Side-chain replacements in a nanobody against a 3-keto-5-aminohexanoate cleavage protein

Our target is the 3-keto-5-aminohexanoate cleavage protein from Fulvivirga.

The target sequence is: MALHIQAALNGSRSKSDHTNVPVTIQELTQDAAEVVKAGAGSIHLHPRDTLGKETLHPEIVAETLLKLRTKVKVPIGISTGEWIEGPKTPDMIRNWTVLPDFASVNIHEENAVEIISLLRNKGIGVEAGVWTLESAHKLIKMGITDSLRVLIEPMESRVVEAIDNARSIWAELKKNKISTPLLLHGQNETTWKVLTFARAMGLSSRMGFEDTLWLPGGKQAGSNRELVEAALDQVAFLGGDPKF

The starting nanobody, numbered straight along its chain rather than by an antibody scheme, is: QVQLVESGGGLVQAGDSLRLSCAASGRTSRIYTMAWFRQAPGKEREFVAAILWKPGITYYADSVRGRFTISKDNAKNTVNLRMNSLKSEDTAIYYCAAAGRYLVNYIERPERYDYWGQGTQVTVSS

Co-folded model of the target and the binder:
């Protein structure tokens, strides 16, 4: 599996966070094209309804994916976070007609096993989101071996704590011989240091407005493309070529 | 809707410990982040501590790190704040807050919290 940078276009952010956060299908499509041109290997996004609210509604997911696919060829994934549709999440997924290439599932969520089963039954790649060592243990106990990726996602706000958590998760996965490709990313103030750590560990990583509004030097980023370009430059500075 | 009720405030002396509790009721399945904020007279509401409900990850303001501990009780839908080594500058109204999503990037931003309690007074005398 080739190492790459995934572009995380919007997450749960709004225009009040940054005027250039992509919310509409048109904005998401434009940012997807720009980050792929910059060198992103895959896309992660959160679909939005006409009021800008996160949604997994089948018609909106379909329209979003169809529009993006007119402009990009890389794999496209979406989040299934429990806060988006709550108990309706399984029914939304069951009714999807245009499918993402992959979807992320937070392992700590109570519905994780059910959502993973639904995604697998539809042939959708699973990104298993692991925020804690306890979630790593849960993932291992589930016995799932055919996930597309495991996401190591430390949520600590301090760099040392985030790297310590990421190292603990990584070690537990390796101890239990998890051969699934790994992607490691931080967020907010840990974003750029965790990217550097991911590169040093030989792991894929992620960058975009979902995780940070700021370039490595502290200047506000103008776009997802600028963030992805900065991530690829930082990886290349460490002596790596992000393309394989 | 979610309702939050704080308890445990009071008057204590510097160096003492105090435990605040916040009970959540209503649509508690929609709670993903719970936090404590505080407001001293004439000051803005400031972040104290937070917990991401299901994964249990905790956050602390620098001014309280090492002295305060946030914890949860899933069975009672409560979050607690154990405050040790209290100082006069900890005197404030303490508010419990909750959000319908994981706030990670915005954990310290009071405007991102959807539900608020009415507050409980903590007074630390020297």
């Amino acid at each position: 599996m080739a190492l790459h940078i995934q572009a995380a276009l919007n997450g749960s952010r709004s225009k009040s966070d940054h005027t250039n956060v992509p919310v509409t299908i048109q904005e998401l499509t434009q940012d997807a094209a720009e980050v792929v041109k910059a060198g992103a290997g895959s896309i992660h996004l959160h679909p939005r309804d006409t009021l800008g609210k996160e949604t997994l509604h089948p018609e909106i997911v379909a329209e979003t994916l169809l529009k993006l696919r007119t402009k990009v060829k890389v794999p496209i994934g979406i989040s299934t976070g429990e806060w988006i549709e709550g108990p309706k999440t399984p029914d939304m997924i069951r009714n999807w007609t245009v499918l993402p290439d992959f979807a992320s599932v937070n392992i700590h969520e109570e519905n994780a096993v059910e959502i993973i089963s639904l995604l697998r039954n539809k042939g959708i790649g699973v990104e298993a989101g692991v925020w804690t060592l306890e979630s790593a243990h849960k993932l291992i106990k589930m016995g799932i071996t055919d996930s597309l990726r495991v996401l190591i996602e430390p949520m600590e706000s301090r760099v040392v704590e985030a790297i310590d958590n990421a190292r603990s998760i990584w070690a537990e996965l390796k101890k239990n011989k998890i051969s699934t490709p790994l992607l490691l990313h931080g967020q907010n103030e840990t974003t750029w240091k965790v990217l550097t750590f991911a590169r040093a560990m030989g792991l894929s990583s992620r960058m975009g407005f979902e995780d940070t509004l700021w370039l490595p030097g502290g200047k506000q980023a103008g776009s997802n493309r600028e963030l992805v370009e900065a991530a690829l430059d930082q990886v290349a500075f460490l002596g790596g070529d992000p393309k394989f | 809707q979610v309702q939050l009720v704080e308890s445990g405030g009071g008057l204590v002396q510097a160096g003492d410990s105090l435990r605040l509790s916040c009970a959540a009721s209503g649509r508690t399945s929609r709670i993903y982040t719970m936090a404590w904020f505080r407001q001293a007279p004439g000051k803005e509401r400031e972040f104290v501590a937070a917990i991401l409900w299901k994964p249990g990850i905790t956050y602390y303001a620098d001014s309280v790190r090492g002295r305060f501990t946030i914890s949860k009780d899933n069975a009672k839908n409560t979050v607690n704040l154990r405050m040790n080594s209290l100082k006069s500058e900890d005197t404030a109204i303490y508010y419990c807050a909750a959000a319908g999503r994981y706030l990670v990037n915005y954990i310290e931003r009071p405007e991102r919290y959807d539900y608020w309690g009415q507050g409980t007074q903590v007074t630390v005398s020297s």

Every structure we discuss is a computer model, and every effect on binding is predicted from those models rather than measured.

We begin with Y32A/K54G/Y102S, a change within the binder that decreases its predicted affinity for the target. Each replacement shortens a side chain in a different binding loop. Y32, in CDR1, lies against the target's W83, and K54, in CDR2, forms a salt bridge with the target's E82; alanine and glycine keep neither contact. Y102, in CDR3, touches the target's W83 and W131 and hydrogen-bonds to its H108, whereas serine reaches only W131. With all three made together, we cannot apportion the loss. The starting design remains the running best.

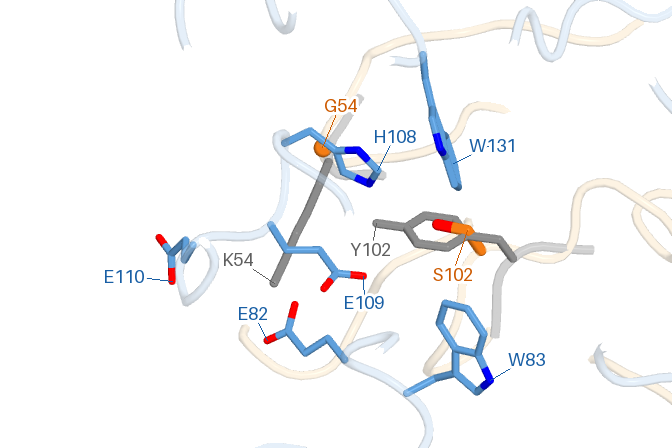
Y102S and K54G are shown near the target's E82, W83, H108 and W131, with old side chains in gray, new ones in orange and target residues in blue. Only one of the repeated predictions is pictured each time, with dashes for its possible hydrogen bonds; some don't hold up in repeat predictions, and the text doesn't count them.

Introduced into the binder, I57Q gives a predicted affinity that is severely compromised. This CDR2 isoleucine rests on the target's W131, T132 and M155, a largely nonpolar surface. Glutamine keeps M155 and reaches E156, but lets go of the other two. The binder's Y59 also loses its packing on M155, and its R65 loses a salt bridge to the target's E161. A flexible, polar amide seems a poor substitute for a branched hydrocarbon here.

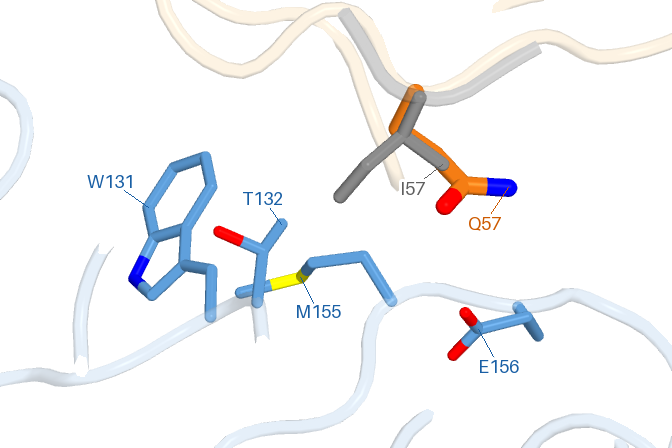
I57Q is shown with the target's W131, T132, M155 and E156.

For the binder carrying K54I, the modelled association with the target is favored over the running best. The salt bridge to the target's E82 goes, and isoleucine settles against H108 instead. In CDR1, the binder's Y32 now hydrogen-bonds to E82, and its R30 to the backbone of the target's W83. Why might giving up a salt bridge help? Charged groups must shed water to pair, so the net return can be small, and nonpolar contact with a histidine ring may be worth more. We carry K54I forward.

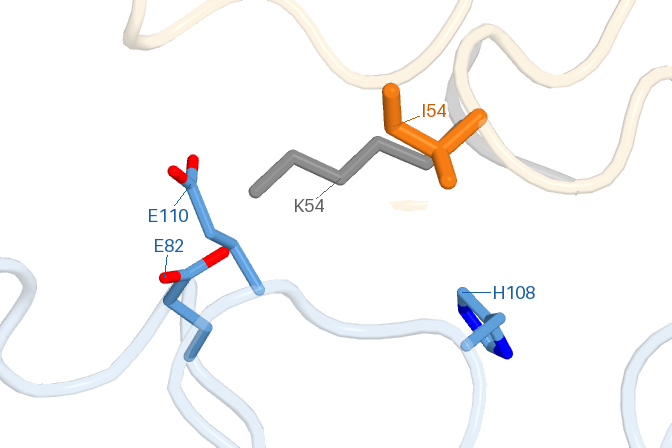
K54I is shown with the target's E82, H108 and E110.

Y32A, now made alone, greatly weakens predicted binding. In the running best, this tyrosine hydrogen-bonds to the target's E82 and leans on W83. With alanine there, the model finds no reliable way to seat the binder, so we have no new contacts to read. The likely explanation is that a methyl group cannot supply the broad surface that the ring presents to the tryptophan.

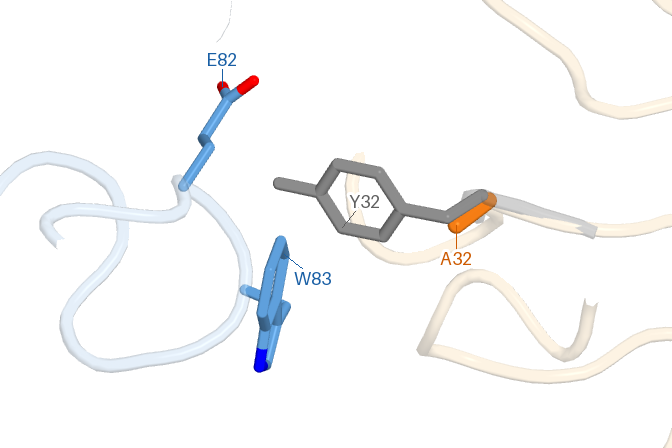
Y32A is shown with the target's E82 and W83.

Within the binder, the A99G change increases its predicted affinity for the target. Position 99 lies at the start of CDR3, and neither alanine nor glycine makes a lasting contact with the target. The differences appear elsewhere: the binder's Y102 gains a hydrogen bond to the target's E109, while Y32 loses its bond to E82. Glycine allows backbone angles that alanine disfavors, so it may let the loop settle better, though the contacts do not establish this. The K54I/A99G binder becomes the running best.

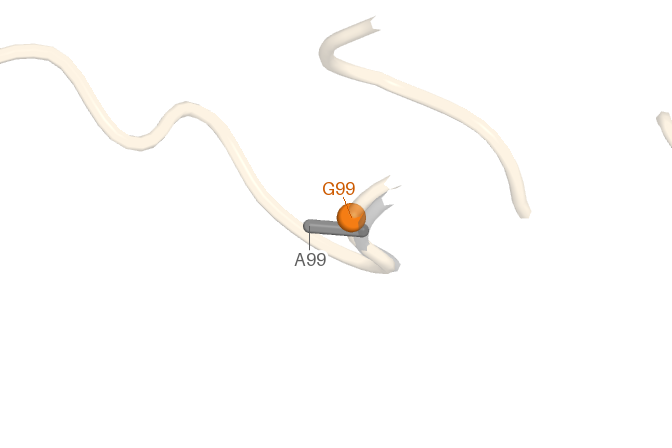
A99G is shown with no target residue close enough to be drawn.

With I54R introduced into the binder, the expected affinity is compromised. Arginine restores the salt bridge to the target's E82, but gives up the contact with H108, and the binder's Y102 loses its bond to E109. Lysine and arginine have now both paired with E82, and both fare worse than isoleucine. That suggests this position is better spent on H108 than on the nearby negative charge.

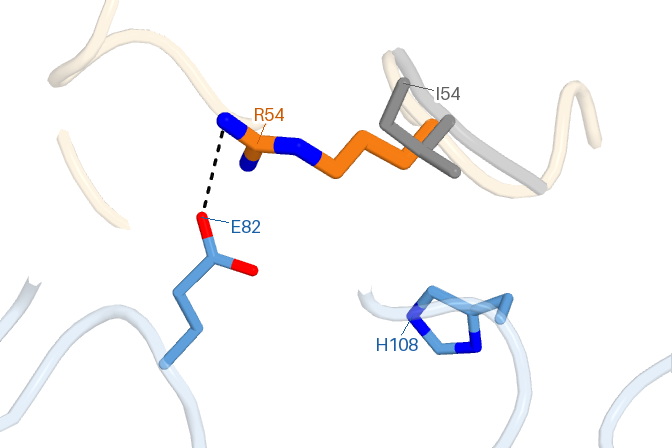
I54R is shown with the target's E82 and H108.

For the binder carrying Y59F, the predicted association is disfavored relative to the running best. This is a clean comparison, because only a hydroxyl group is removed from CDR2. Both rings sit against the target's M155 and S157, but only tyrosine hydrogen-bonds to the backbone of M155. With the other contacts unchanged, we can reasonably infer that this bond contributes.

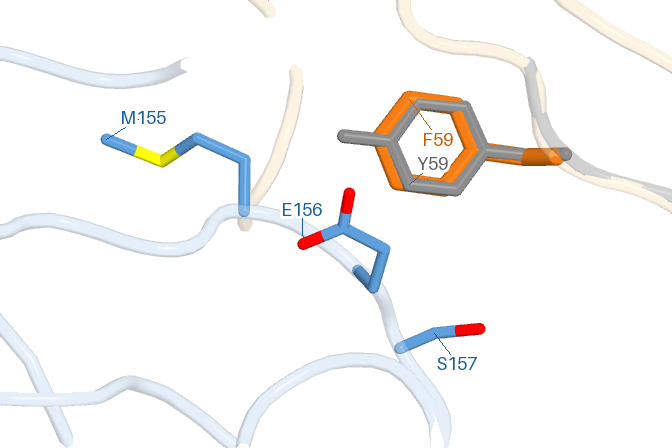
Y59F is shown with the target's M155, E156 and S157.

V104Y has essentially no effect on predicted binding. The CDR3 valine touches the target's M155 and Q187, and tyrosine keeps both while extending to W131. Meanwhile, the binder's Y102 loses its bond to E109, and its R101 loses a salt bridge that the running best makes with the target's E54. There is evidently room for a ring, but the gain and the losses may cancel. We keep valine.

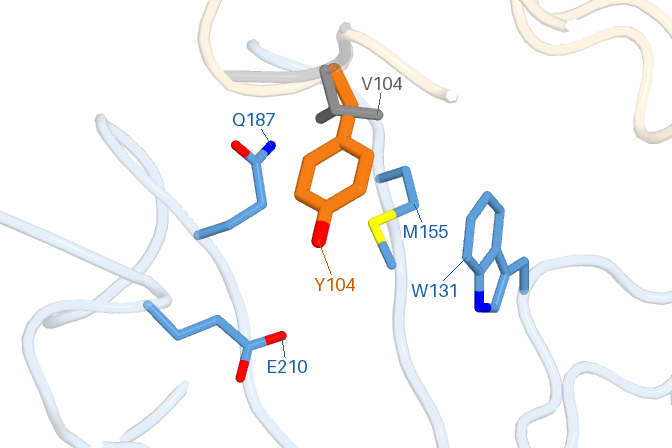
V104Y is shown with the target's W131, M155, Q187 and E210.

Within the binder, the R101K change does not appreciably alter its computed affinity for the target. In CDR3, arginine pairs with the target's E54, lies along W83 and hydrogen-bonds to the backbone of S12. Lysine, also long and positively charged, preserves the first two contacts and drops the third. So this backbone bond appears dispensable. With nothing gained, arginine stays.

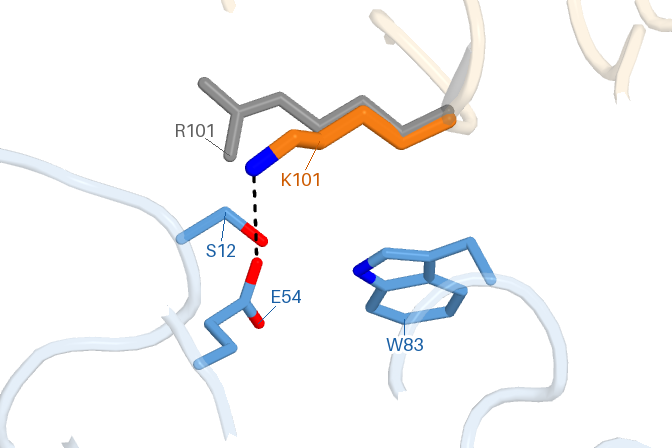
R101K is shown with the target's S12, E54 and W83.

Introduced into the binder, Y102V gives an affinity that is predicted to fall sharply. Consider how much this tyrosine does: its ring contacts the target's W83, H108 and W131, and it hydrogen-bonds to H108 and E109. Valine holds on to none of them, and further along CDR3 the binder's N105 loses its contact with the target's N188. Valine is probably too short to reach the aromatic cluster, and its side chain cannot form hydrogen bonds.

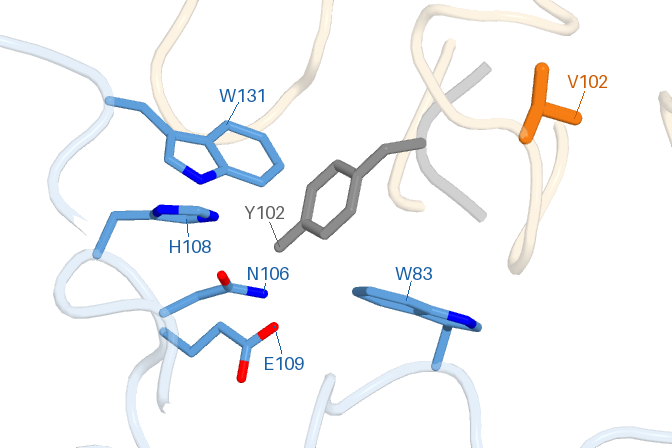
Y102V is shown with the target's W83, H108, E109 and W131.

For the binder carrying I57V, the modelled association is less favorable than for the running best. Valine is only one carbon smaller than isoleucine, yet it shifts just as glutamine did, losing the target's W131 and T132 while touching M155 and E156. The binder's Y102 also loses its bond to E109. Being nonpolar is apparently not enough here; isoleucine's reach and shape seem to matter too.

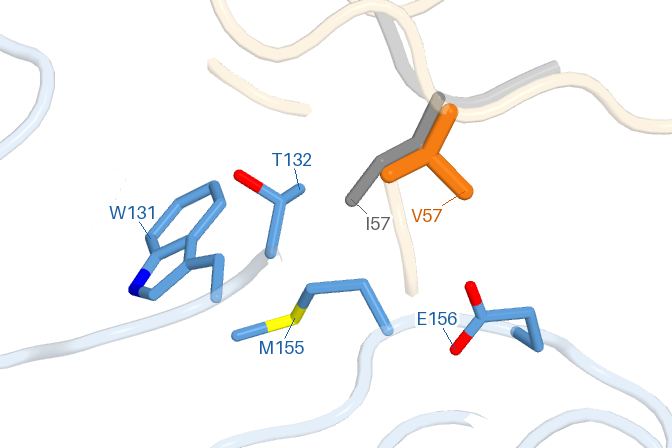
I57V is shown with the target's W131, T132, M155 and E156.

Y32T weakens predicted binding by a large margin. Tyrosine rests against the target's E82 and W83, whereas threonine only grazes W83. The effect spreads to CDR3, where the binder's R101 loses both E54 and W83 on the target, and Y102 loses its hydrogen bond to H108. Taken with the alanine mutant, this suggests that position 32 needs bulk, perhaps partly to support its neighbors, and that a hydroxyl on a short side chain will not do.

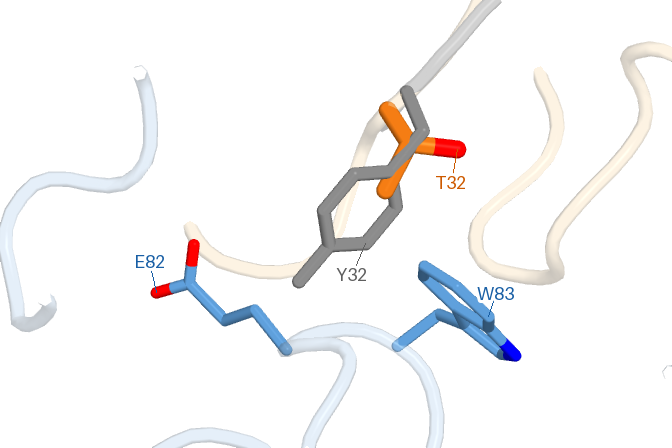
Y32T is shown with the target's E82 and W83.

Within the binder, the P55R change greatly decreases its predicted affinity. This CDR2 proline nestles against the target's H108, W131 and T132. The arginine mutant yields no trustworthy binding arrangement, so any explanation is tentative. Proline is compact and restrains the backbone, and a long, charged side chain may both crowd this site and loosen the loop.

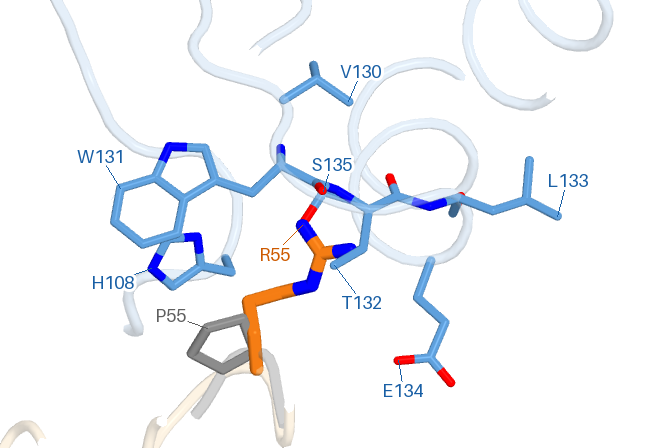
P55R is shown near the target's H108, W131 and T132, with the mutant laid onto the earlier design's pose.

With Y102W in the binder, the expected affinity is heavily compromised. Tryptophan is still aromatic, but it maintains no contact with the target, so tyrosine's interactions with W83, H108, E109 and W131 all disappear. The binder's R65, R101 and V104 lose contacts as well. Since both a smaller and a larger residue fare badly, the site probably depends on tyrosine's particular size and the placement of its hydroxyl.

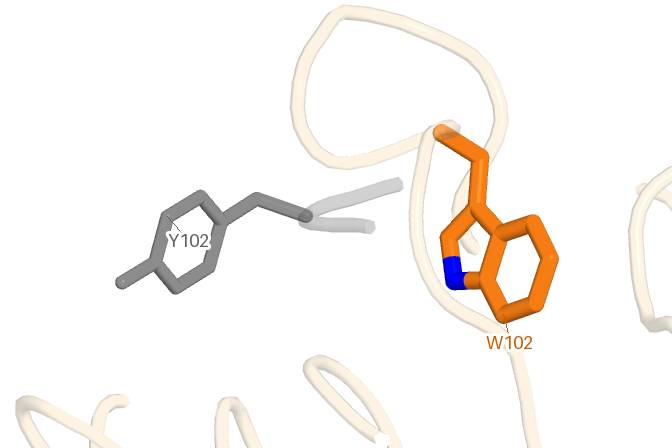
Y102W is shown with the old binder laid onto the new pose and no target residue close enough to be drawn.

For the binder carrying I54S/Y106D/R112K, the predicted association is favored over the running best. At position 54, packing against the target's H108 gives way to a hydrogen bond from the serine's backbone to that same residue. In CDR3, Y106 had hydrogen-bonded to the target's R13 and D17; aspartate loses both bonds and puts a negative charge near D17, which would ordinarily be unfavorable. K112 keeps the salt bridge that arginine made with D17.

Elsewhere, the binder's R109 forms an additional salt bridge to D17, its N105 gains contact with the target's Q187, and its R101 loses the target's E54. The two positive side chains may offset the repulsion between the aspartates, but we cannot credit any single replacement. All three go into the running best.

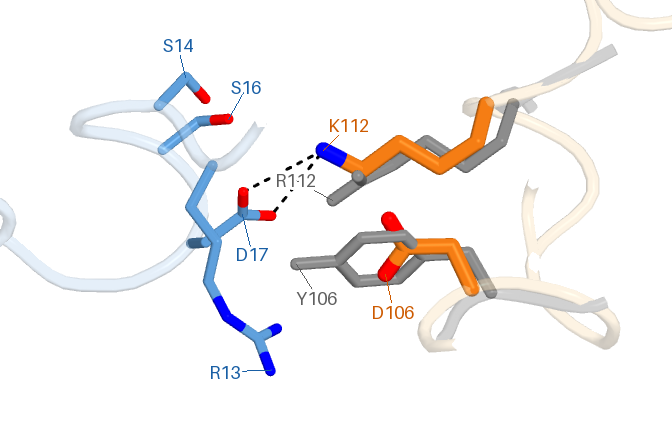
Y106D and R112K are shown with the target's R13, S14, S16 and D17.

Y32M/V104Y/R109F weakens predicted binding. Methionine still touches the target's E82 and W83, as tyrosine did, and Y104 retains valine's contacts with M155 and Q187. Phenylalanine at 109 gives up the salt bridge to the target's D17 and finds no other partner, and the binder's N105 loses contact with the target's R13. Removing a positive charge near two aspartates is a plausible cause, especially as V104Y was neutral in an earlier background. But Y32M could also contribute, and this mutant does not separate them.

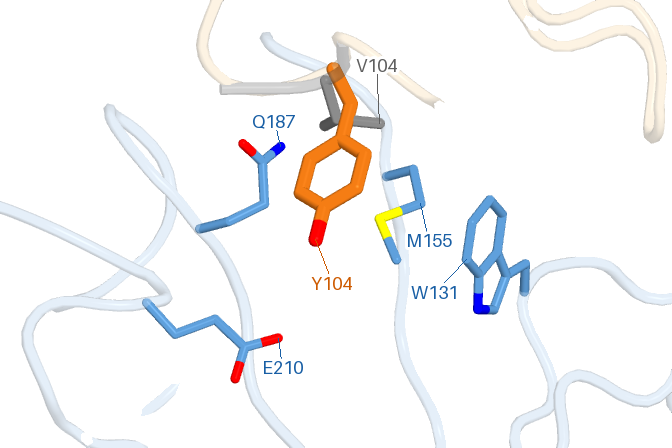
V104Y is shown with the target's W131, M155, Q187 and E210.

That leaves K54S/A99G/Y106D/R112K as the best design overall, with a confidently modelled interface and predicted binding far better than at the start.

Its sequence is: QVQLVESGGGLVQAGDSLRLSCAASGRTSRIYTMAWFRQAPGKEREFVAAILWSPGITYYADSVRGRFTISKDNAKNTVNLRMNSLKSEDTAIYYCAAGGRYLVNDIERPEKYDYWGQGTQVTVSS

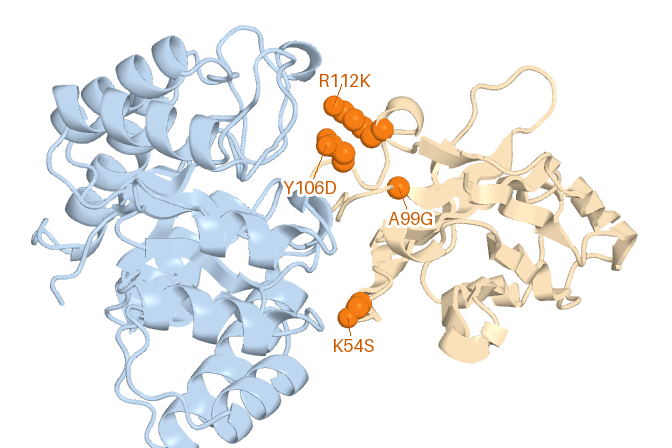
The whole final complex is shown with the target in pale blue, the binder in pale orange and the side chains that differ from the start as orange spheres.

So what does this target want from a binder? The predictions favor close-fitting side chains around its W83, H108, W131 and M155. On the binder, that means tyrosine at 102 within the aromatic cluster, a bulky residue such as tyrosine at 32 against W83, proline at 55, isoleucine at 57, and tyrosine at 59 with its hydroxyl bonded to the target's backbone. They also favor glycine at 99, and an uncharged residue at 54 that engages H108.

Around this core, the best model pairs the binder's R109 and K112 with the target's D17, and its framework D62 and R65 with the target's R158 and E161, though none of these pairs is tested alone. There is some latitude at binder positions 101, which tolerates lysine, and 104, which tolerates tyrosine. What the predictions argue against is a small residue at 32, a smaller or larger one at 102, a shorter or polar one at 57, arginine at 55, and a positive charge at 54, even though it offers a salt bridge.